Engineer: The target is heat shock protein 15: MSEQVRLDKWLWAARFFKTRGMAQKAIDGGKVHYNGARTKVSKIVEPGALLALPQGWDRVEVEIIDVSDKRRGASEAQALYRETPASIERRTREAEIRRMDKSMQPPKGRPDRRARRDIQNFQRHQHDDS

The starting binder is an antibody Fv: VH: QVQLQQSDAELVKPGASVKISCKASGYSFTSSLMHWVKQKPEQGLEWIGYIITNKGKTKYNEKFKGKATLTADKSSSTAYMQLNSLTSEDSAVYFCKMWGFGYWGQGTTLTVSS VL: DIVMTQSQKFMSTSLGNRVSVTCKASQNINKYLAWFQQKPGQSPKTLIYSASTRESGVPDRFTGSGSGTDFTLTINNVQSEDLAEYFCQQFASSPRTFGGGTKLEIK

Folding the sequences together gives this model.
């Protein structure tokens, strides 16, 4: 018997939201897309599906890798999904545009280590927008 | 760059088994879906199934249950597909692909001939 | 099983033209559709997923559209390297199924 996990619970288990209530609000508000379309909190998630959702300043797209209804540590949560190459490219380009736009006079020559790490870090800092 | 390198072409007799490999490099293997696809020139493309590489969970097209067995070896970053009880209908090119949509192996040609 | 139909098996066009490859699903698949390109002698390459999202590295002259049962891959400003076969695939239901393909020739 395969495990059936609702989208709201999966998003909580994967640490995109601190609570299921926050996940439910994001889904009901149309902020979460499942395979390119708006969806419902009760959607049963499947490996290989694509989720698009807000994370801080960015909108990210992830592939669901595995299904779990248990909220464990950060490394276990990160194993449940993987950001798509298209999402990484878009976020990196948009972050570079924001950095250039803010820095009419940027700090001299410093590498932008933050831009290279944004993908890994946003998953640990799910924010309650309420 | 992510690359999926598949094992070489195989020529085998009916009734035998074969194990096709797909080695991933340039990306983490352990949190991935690895799909397998069969292609015959006149019958097009068929999805065989996937394996979740970190836990070994699988899902199969019912048409291929009993024919194909998917496994993965995390230590070598390699996925495998075993095909059993081969017949001429199994002659095809087989592809692995990662991330459902993104990266494809080069294909492995299987010829089943008496 | 969901049947994916590509009604045109062959298409021919000239450089710089716009062509549309169509794909019809036997039932509503929402936006759960991908497009692949396969050049002669090569493995398939993903172009579009979720009906309209371009894969990393795919030129913007490739666009996907549609929802429900009717889907279109549009190639603008056709180039010589676009000589290929184009397949759709649904991922709404198991088993995932492919269309029969459309071969595009460039004059």

Where do they meet?

Analyst: The heavy chain covers the target's Pro47, Leu50, Ile65, Asp66, Arg82 and Pro85, while the light chain extends to Tyr34, Asn35, Glu61 and Glu89. Binder residues carry H: or L:, target residues have no prefix, and numbering is sequential along each chain. All structures and outcomes here are model predictions, not experimental results.

Engineer: Does the candidate with H:L33H in CDR-H1 and H:Y103M in CDR-H3 hold the target more tightly?

Analyst: Seemingly not; its predicted grip loosens greatly. In the starting design, H:Leu33 rests against Pro47 and Ile65, and H:Tyr103 against Pro85. The candidate cannot be placed reliably, so its contacts are unknown. Polar histidine may suit that hydrophobic patch poorly, but either mutation could be responsible. Neither is kept.

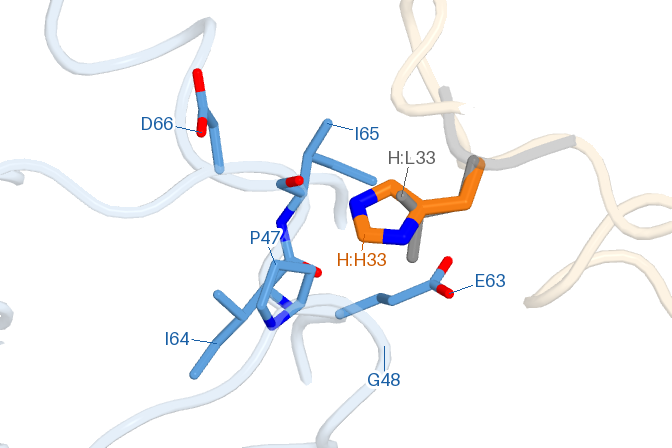
H:L33H laid onto the earlier pose near Pro47 and Ile65, with the old side chain gray, the new one orange and target residues blue. The close-ups each come from a single predicted structure, whose polar contacts are dashed; some don't hold up in repeat predictions, and the text doesn't count them.

Engineer: How does L:S94Y in CDR-L3 affect recognition of the target?

Analyst: Predicted recognition improves. Serine has no stable contact, whereas tyrosine hydrogen-bonds to the Pro47 backbone, probably because its hydroxyl reaches farther. Although L:Ser56 loses its packing against Pro85, this becomes the working design.

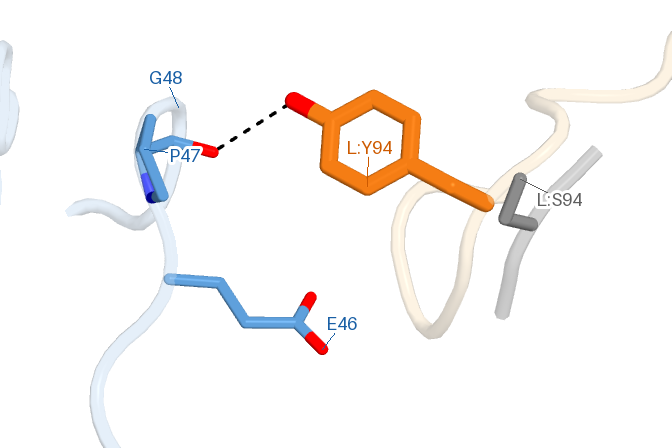
L:S94Y beside Glu46, Pro47 and Gly48.

Engineer: After H:L33N, does binding go down?

Analyst: Yes, predicted binding falls sharply. Leucine's contact with Pro47 gives way to a complex with no dependable arrangement. Asparagine is similar in size but polar, which suggests this position needs a hydrophobic side chain. Leucine stays.

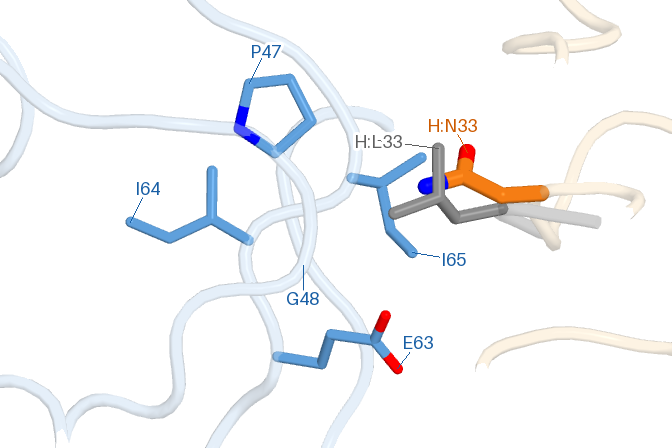
H:L33N near Pro47, Gly48 and Ile65.

Engineer: True or false: H:W99S with H:G100T, in CDR-H3, would boost affinity.

Analyst: True, predicted affinity goes up. Tryptophan and glycine only graze Glu63. H:Ser99 hydrogen-bonds to it, and H:Thr100 does so through both backbone and side chain, while also bonding to the Gly48 backbone. Small hydroxyl-bearing residues plausibly suit this carboxylate. The H:Lys57 salt bridge to Asp66 is lost, but the pair joins the working design, with the credit shared.

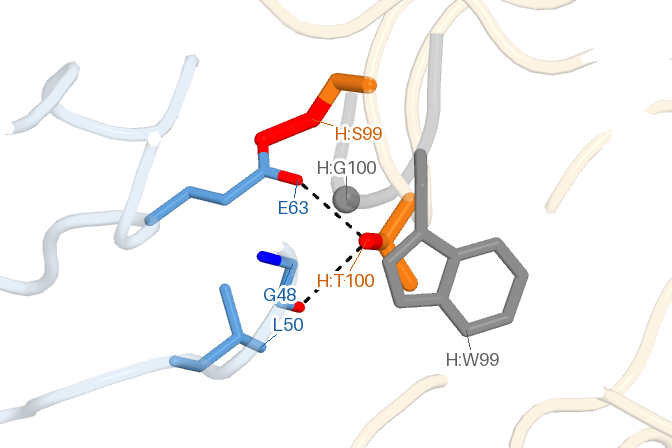
H:W99S and H:G100T with Gly48, Leu50 and Glu63.

Engineer: Do L:Y32V in CDR-L1 and L:F91N in CDR-L3 tighten the hold?

Analyst: Seemingly yes, according to the prediction, and both carry forward. L:Val32 keeps tyrosine's packing against Asn35 but lacks its hydrogen bond to the Tyr34 backbone. L:Asn91, like the phenylalanine, merely brushes Asn35. These local contacts do not explain the gain. Elsewhere, H:Ile52 meets Pro47 and the Asp66 salt bridge passes from H:Lys55 to H:Lys57, so the smaller residues may let the binder settle differently.

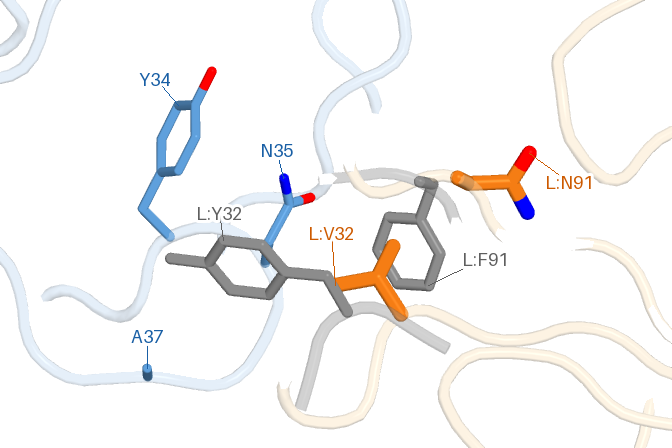
L:Y32V and L:F91N near Tyr34, Asn35 and Ala37.

Engineer: What happens to recognition with H:Y50T in CDR-H2 and H:F101A in CDR-H3?

Analyst: Predicted recognition suffers badly, so both are dropped. H:Tyr50 lies against Pro47, while threonine finds no lasting partner. H:Ala101 touches Pro85 instead of phenylalanine's Leu50, and L:Asn91 gains a hydrogen bond to the Gly48 backbone. Lost aromatic packing is a likely cost, though neither mutation can be singled out.

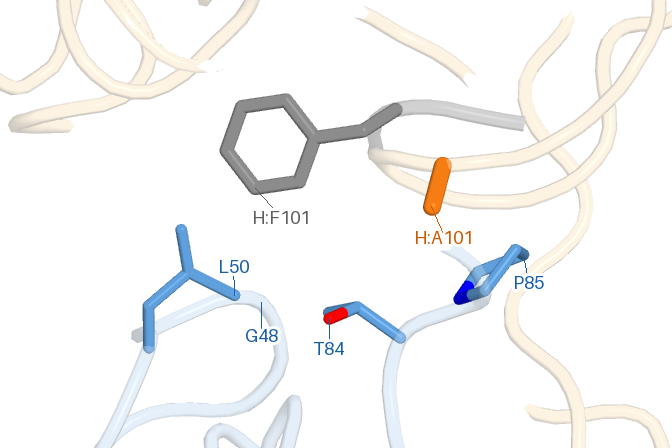
H:F101A with Leu50, Thr84 and Pro85.

Engineer: Does binding drop after H:Y27T in CDR-H1 and L:S56Y in CDR-L2?

Analyst: No, it is predicted to stay level. H:Thr27 preserves a hydrogen bond to Arg82 but loses the ring's packing, while L:Tyr56 trades serine's hydrogen bond to Glu89 for packing. H:Ser32 gains a bond to Arg82, and H:Leu33 leaves Ile65. The exchanges appear to cancel, and the working design stands.

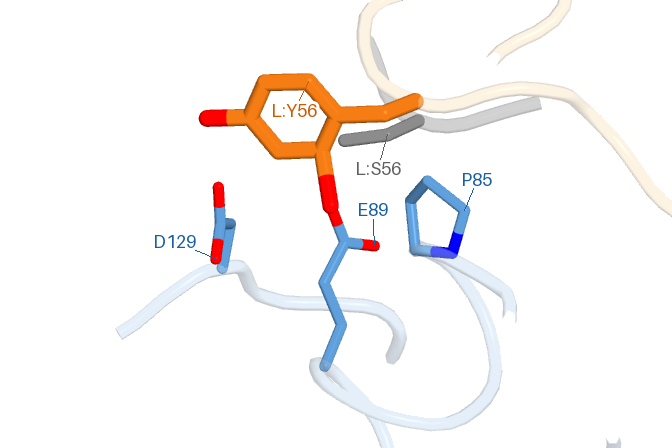
L:S56Y near Pro85 and Glu89.

Engineer: True or false: H:Y50H alone would raise affinity.

Analyst: False; predicted affinity goes down. Histidine only skims Pro47, where tyrosine packs, and H:Leu33 loses Ile65. New hydrogen bonds from L:Asn91 and L:Arg96 to the target backbone and an H:Lys55 salt bridge to Asp66 do not compensate. The larger ring probably covers the proline better, so tyrosine remains.

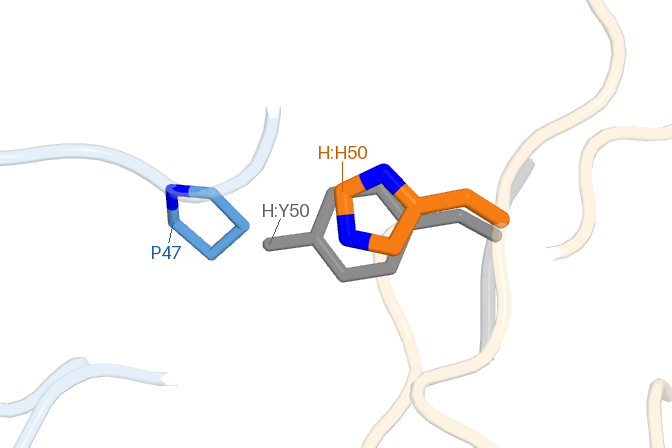
H:Y50H beside Pro47.

Engineer: Does H:K55R in CDR-H2 give a firmer grip?

Analyst: Seemingly not; the modelled grip stays similar. Lysine hardly reaches Asp66, whereas arginine lies against it and forms salt bridges with it and Glu3. However, H:Lys57 loses its own Asp66 bridge and H:Ile52 leaves Pro47. The basic residues may be competing for one partner. The mutation is not adopted.

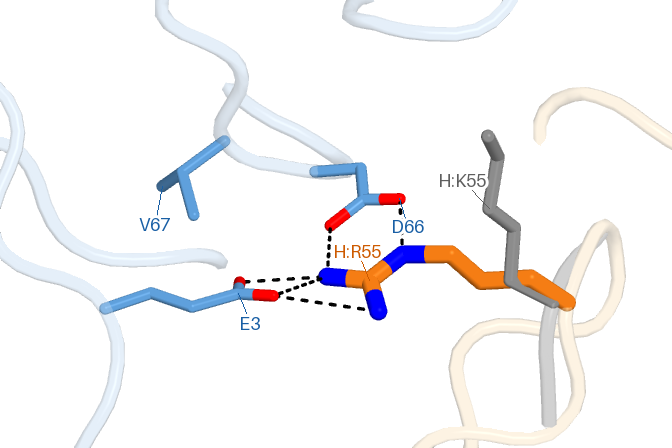
H:K55R with Glu3, Asp66 and Val67.

Engineer: What is the effect of L:E55A, in CDR-L2, on recognition?

Analyst: Predicted recognition looks essentially the same. Glutamate has only a glancing contact with Pro85 and alanine has no persistent one, so there is probably little to lose. H:Leu33 also slips off Ile65. The working design is unchanged.

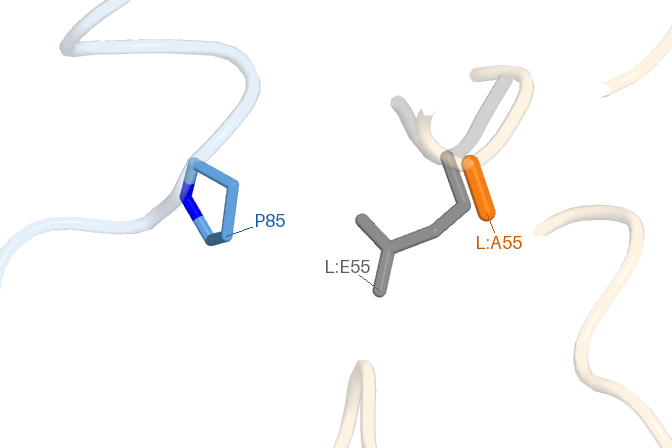
L:E55A near Pro85.

Engineer: With H:K55G and L:N91D, does binding weaken?

Analyst: No, computed binding stays level. Glycine removes a marginal contact with Asp66, and aspartate grazes Asn35 just as asparagine does. Both positions seem peripheral enough to tolerate a change of charge. Neither mutation is kept.

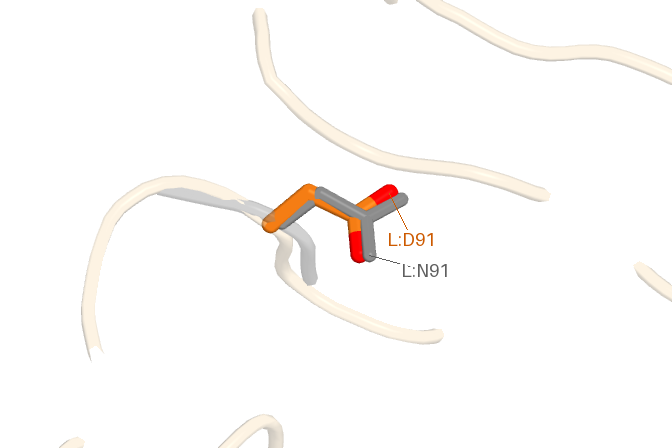
L:N91D, with no target residue close enough to draw.

Engineer: True or false: H:Y50K, with L:R96K in CDR-L3, would improve affinity.

Analyst: False; predicted affinity drops steeply. H:Lys50 hydrogen-bonds to the Pro47 backbone instead of packing against the proline, and L:Lys96 loses arginine's faint contact with Pro47 and Gly48. H:Lys55 gains packing and a salt bridge at Asp66, to no avail. This fits a need for tyrosine's ring, though the light-chain mutation may contribute. Both are discarded.

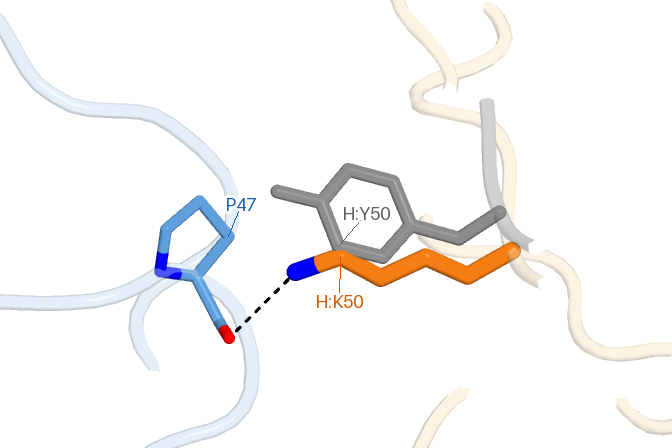
H:Y50K beside Pro47.

Engineer: Does the candidate with H:F101P and L:E55R hold on more tightly?

Analyst: Seemingly not; its expected grip is similar, and it is set aside. Proline meets Pro85 rather than Leu50, and L:Arg55 loses glutamate's slight touch on Pro85. H:Ser31 reaches Ala79, and H:Ser32 and the H:Thr100 backbone hydrogen-bond to Arg82, while H:Ser99 releases Glu63. The new contacts may offset the missing phenyl ring.

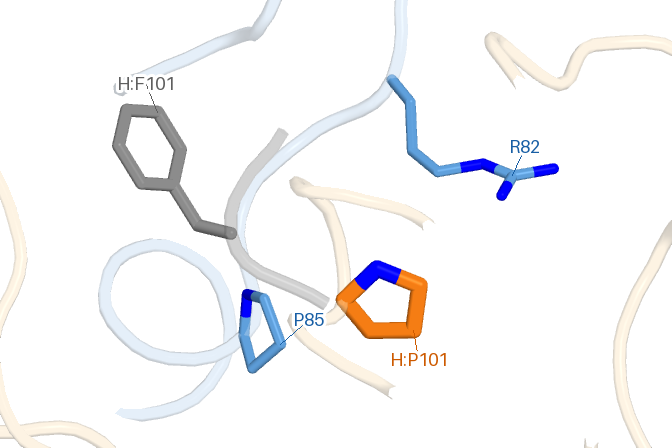
H:F101P near Arg82 and Pro85, with the old binder laid onto the new pose.

Engineer: How does recognition respond to H:T100P?

Analyst: It is predicted to be about the same. Proline has neither a hydroxyl nor a backbone NH, so threonine's hydrogen bonds to Glu63 vanish. It nestles against Glu63, Arg82 and Thr84 instead, which may compensate, although H:Ile52 loses Pro47. Threonine stays.

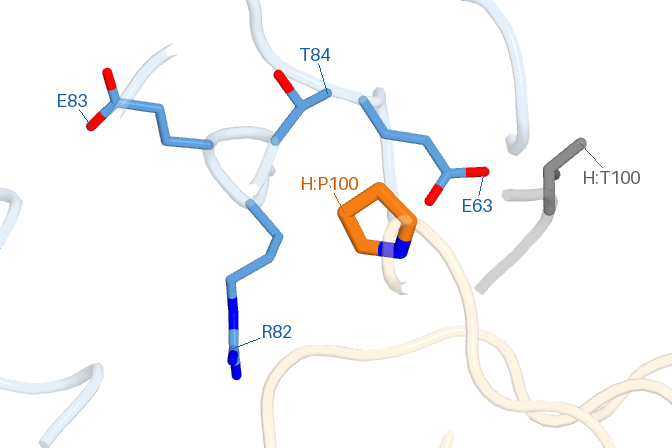
H:T100P near Glu63, Arg82 and Thr84, with the old binder laid onto the new pose.

Engineer: After H:L33V and L:Y94L, does binding go down?

Analyst: Yes, predicted binding falls a long way. The shorter valine keeps Ile65 but loses Pro47, and L:Leu94 has no hydroxyl to bond with that proline's backbone. H:Tyr27 also stops packing against Arg82, while H:Lys55 gains an Asp66 salt bridge. Both mutations withdraw from Pro47, a plausible shared cause, and neither is kept.

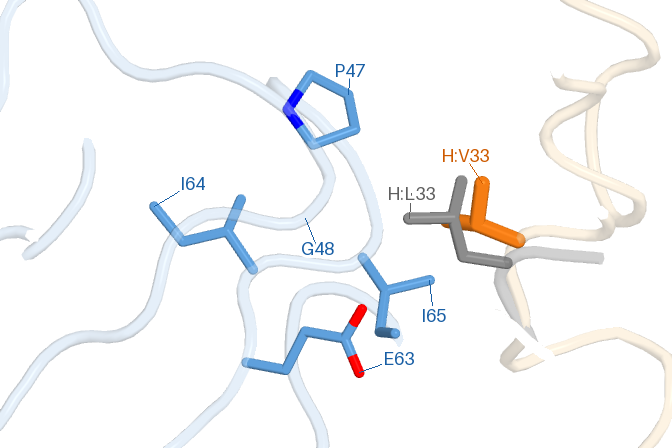
H:L33V with Pro47, Gly48 and Ile65.

Engineer: Which design is best overall?

Analyst: The working design carrying H:W99S, H:G100T, L:Y32V, L:F91N and L:S94Y: VH: QVQLQQSDAELVKPGASVKISCKASGYSFTSSLMHWVKQKPEQGLEWIGYIITNKGKTKYNEKFKGKATLTADKSSSTAYMQLNSLTSEDSAVYFCKMSTFGYWGQGTTLTVSS VL: DIVMTQSQKFMSTSLGNRVSVTCKASQNINKVLAWFQQKPGQSPKTLIYSASTRESGVPDRFTGSGSGTDFTLTINNVQSEDLAEYFCQQNASYPRTFGGGTKLEIK

It is predicted to bind far better than the start, with a confidently modelled interface.

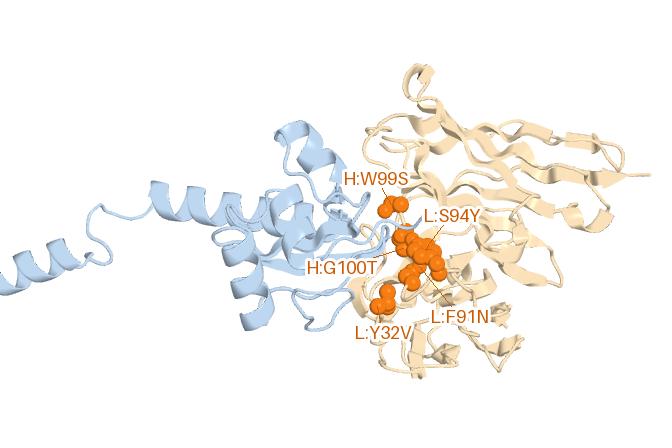
The whole final complex, with the target pale blue, the binder pale orange and side chains that differ from the start as orange spheres.

Engineer: What does this target want from a binder?

Analyst: The predictions favor surrounding Pro47 with hydrophobic H:Leu33, aromatic H:Tyr50 and the long hydrogen-bond donor L:Tyr94. At Glu63 they favor the small hydroxyl pair H:Ser99 and H:Thr100, though proline can replace the threonine. Near Asn35, the smaller L:Val32 and L:Asn91 together fare better than the aromatics.

Around this core, H:Tyr27 meets Arg82, L:Tyr49 meets Leu50 and Glu61, and a basic CDR-H2 residue pairs with Asp66. Changing charges at the rim brings no predicted gain. Above all, the predictions favor avoiding polar or shorter replacements for H:Leu33, and any trade of H:Tyr50's packing for polar contacts.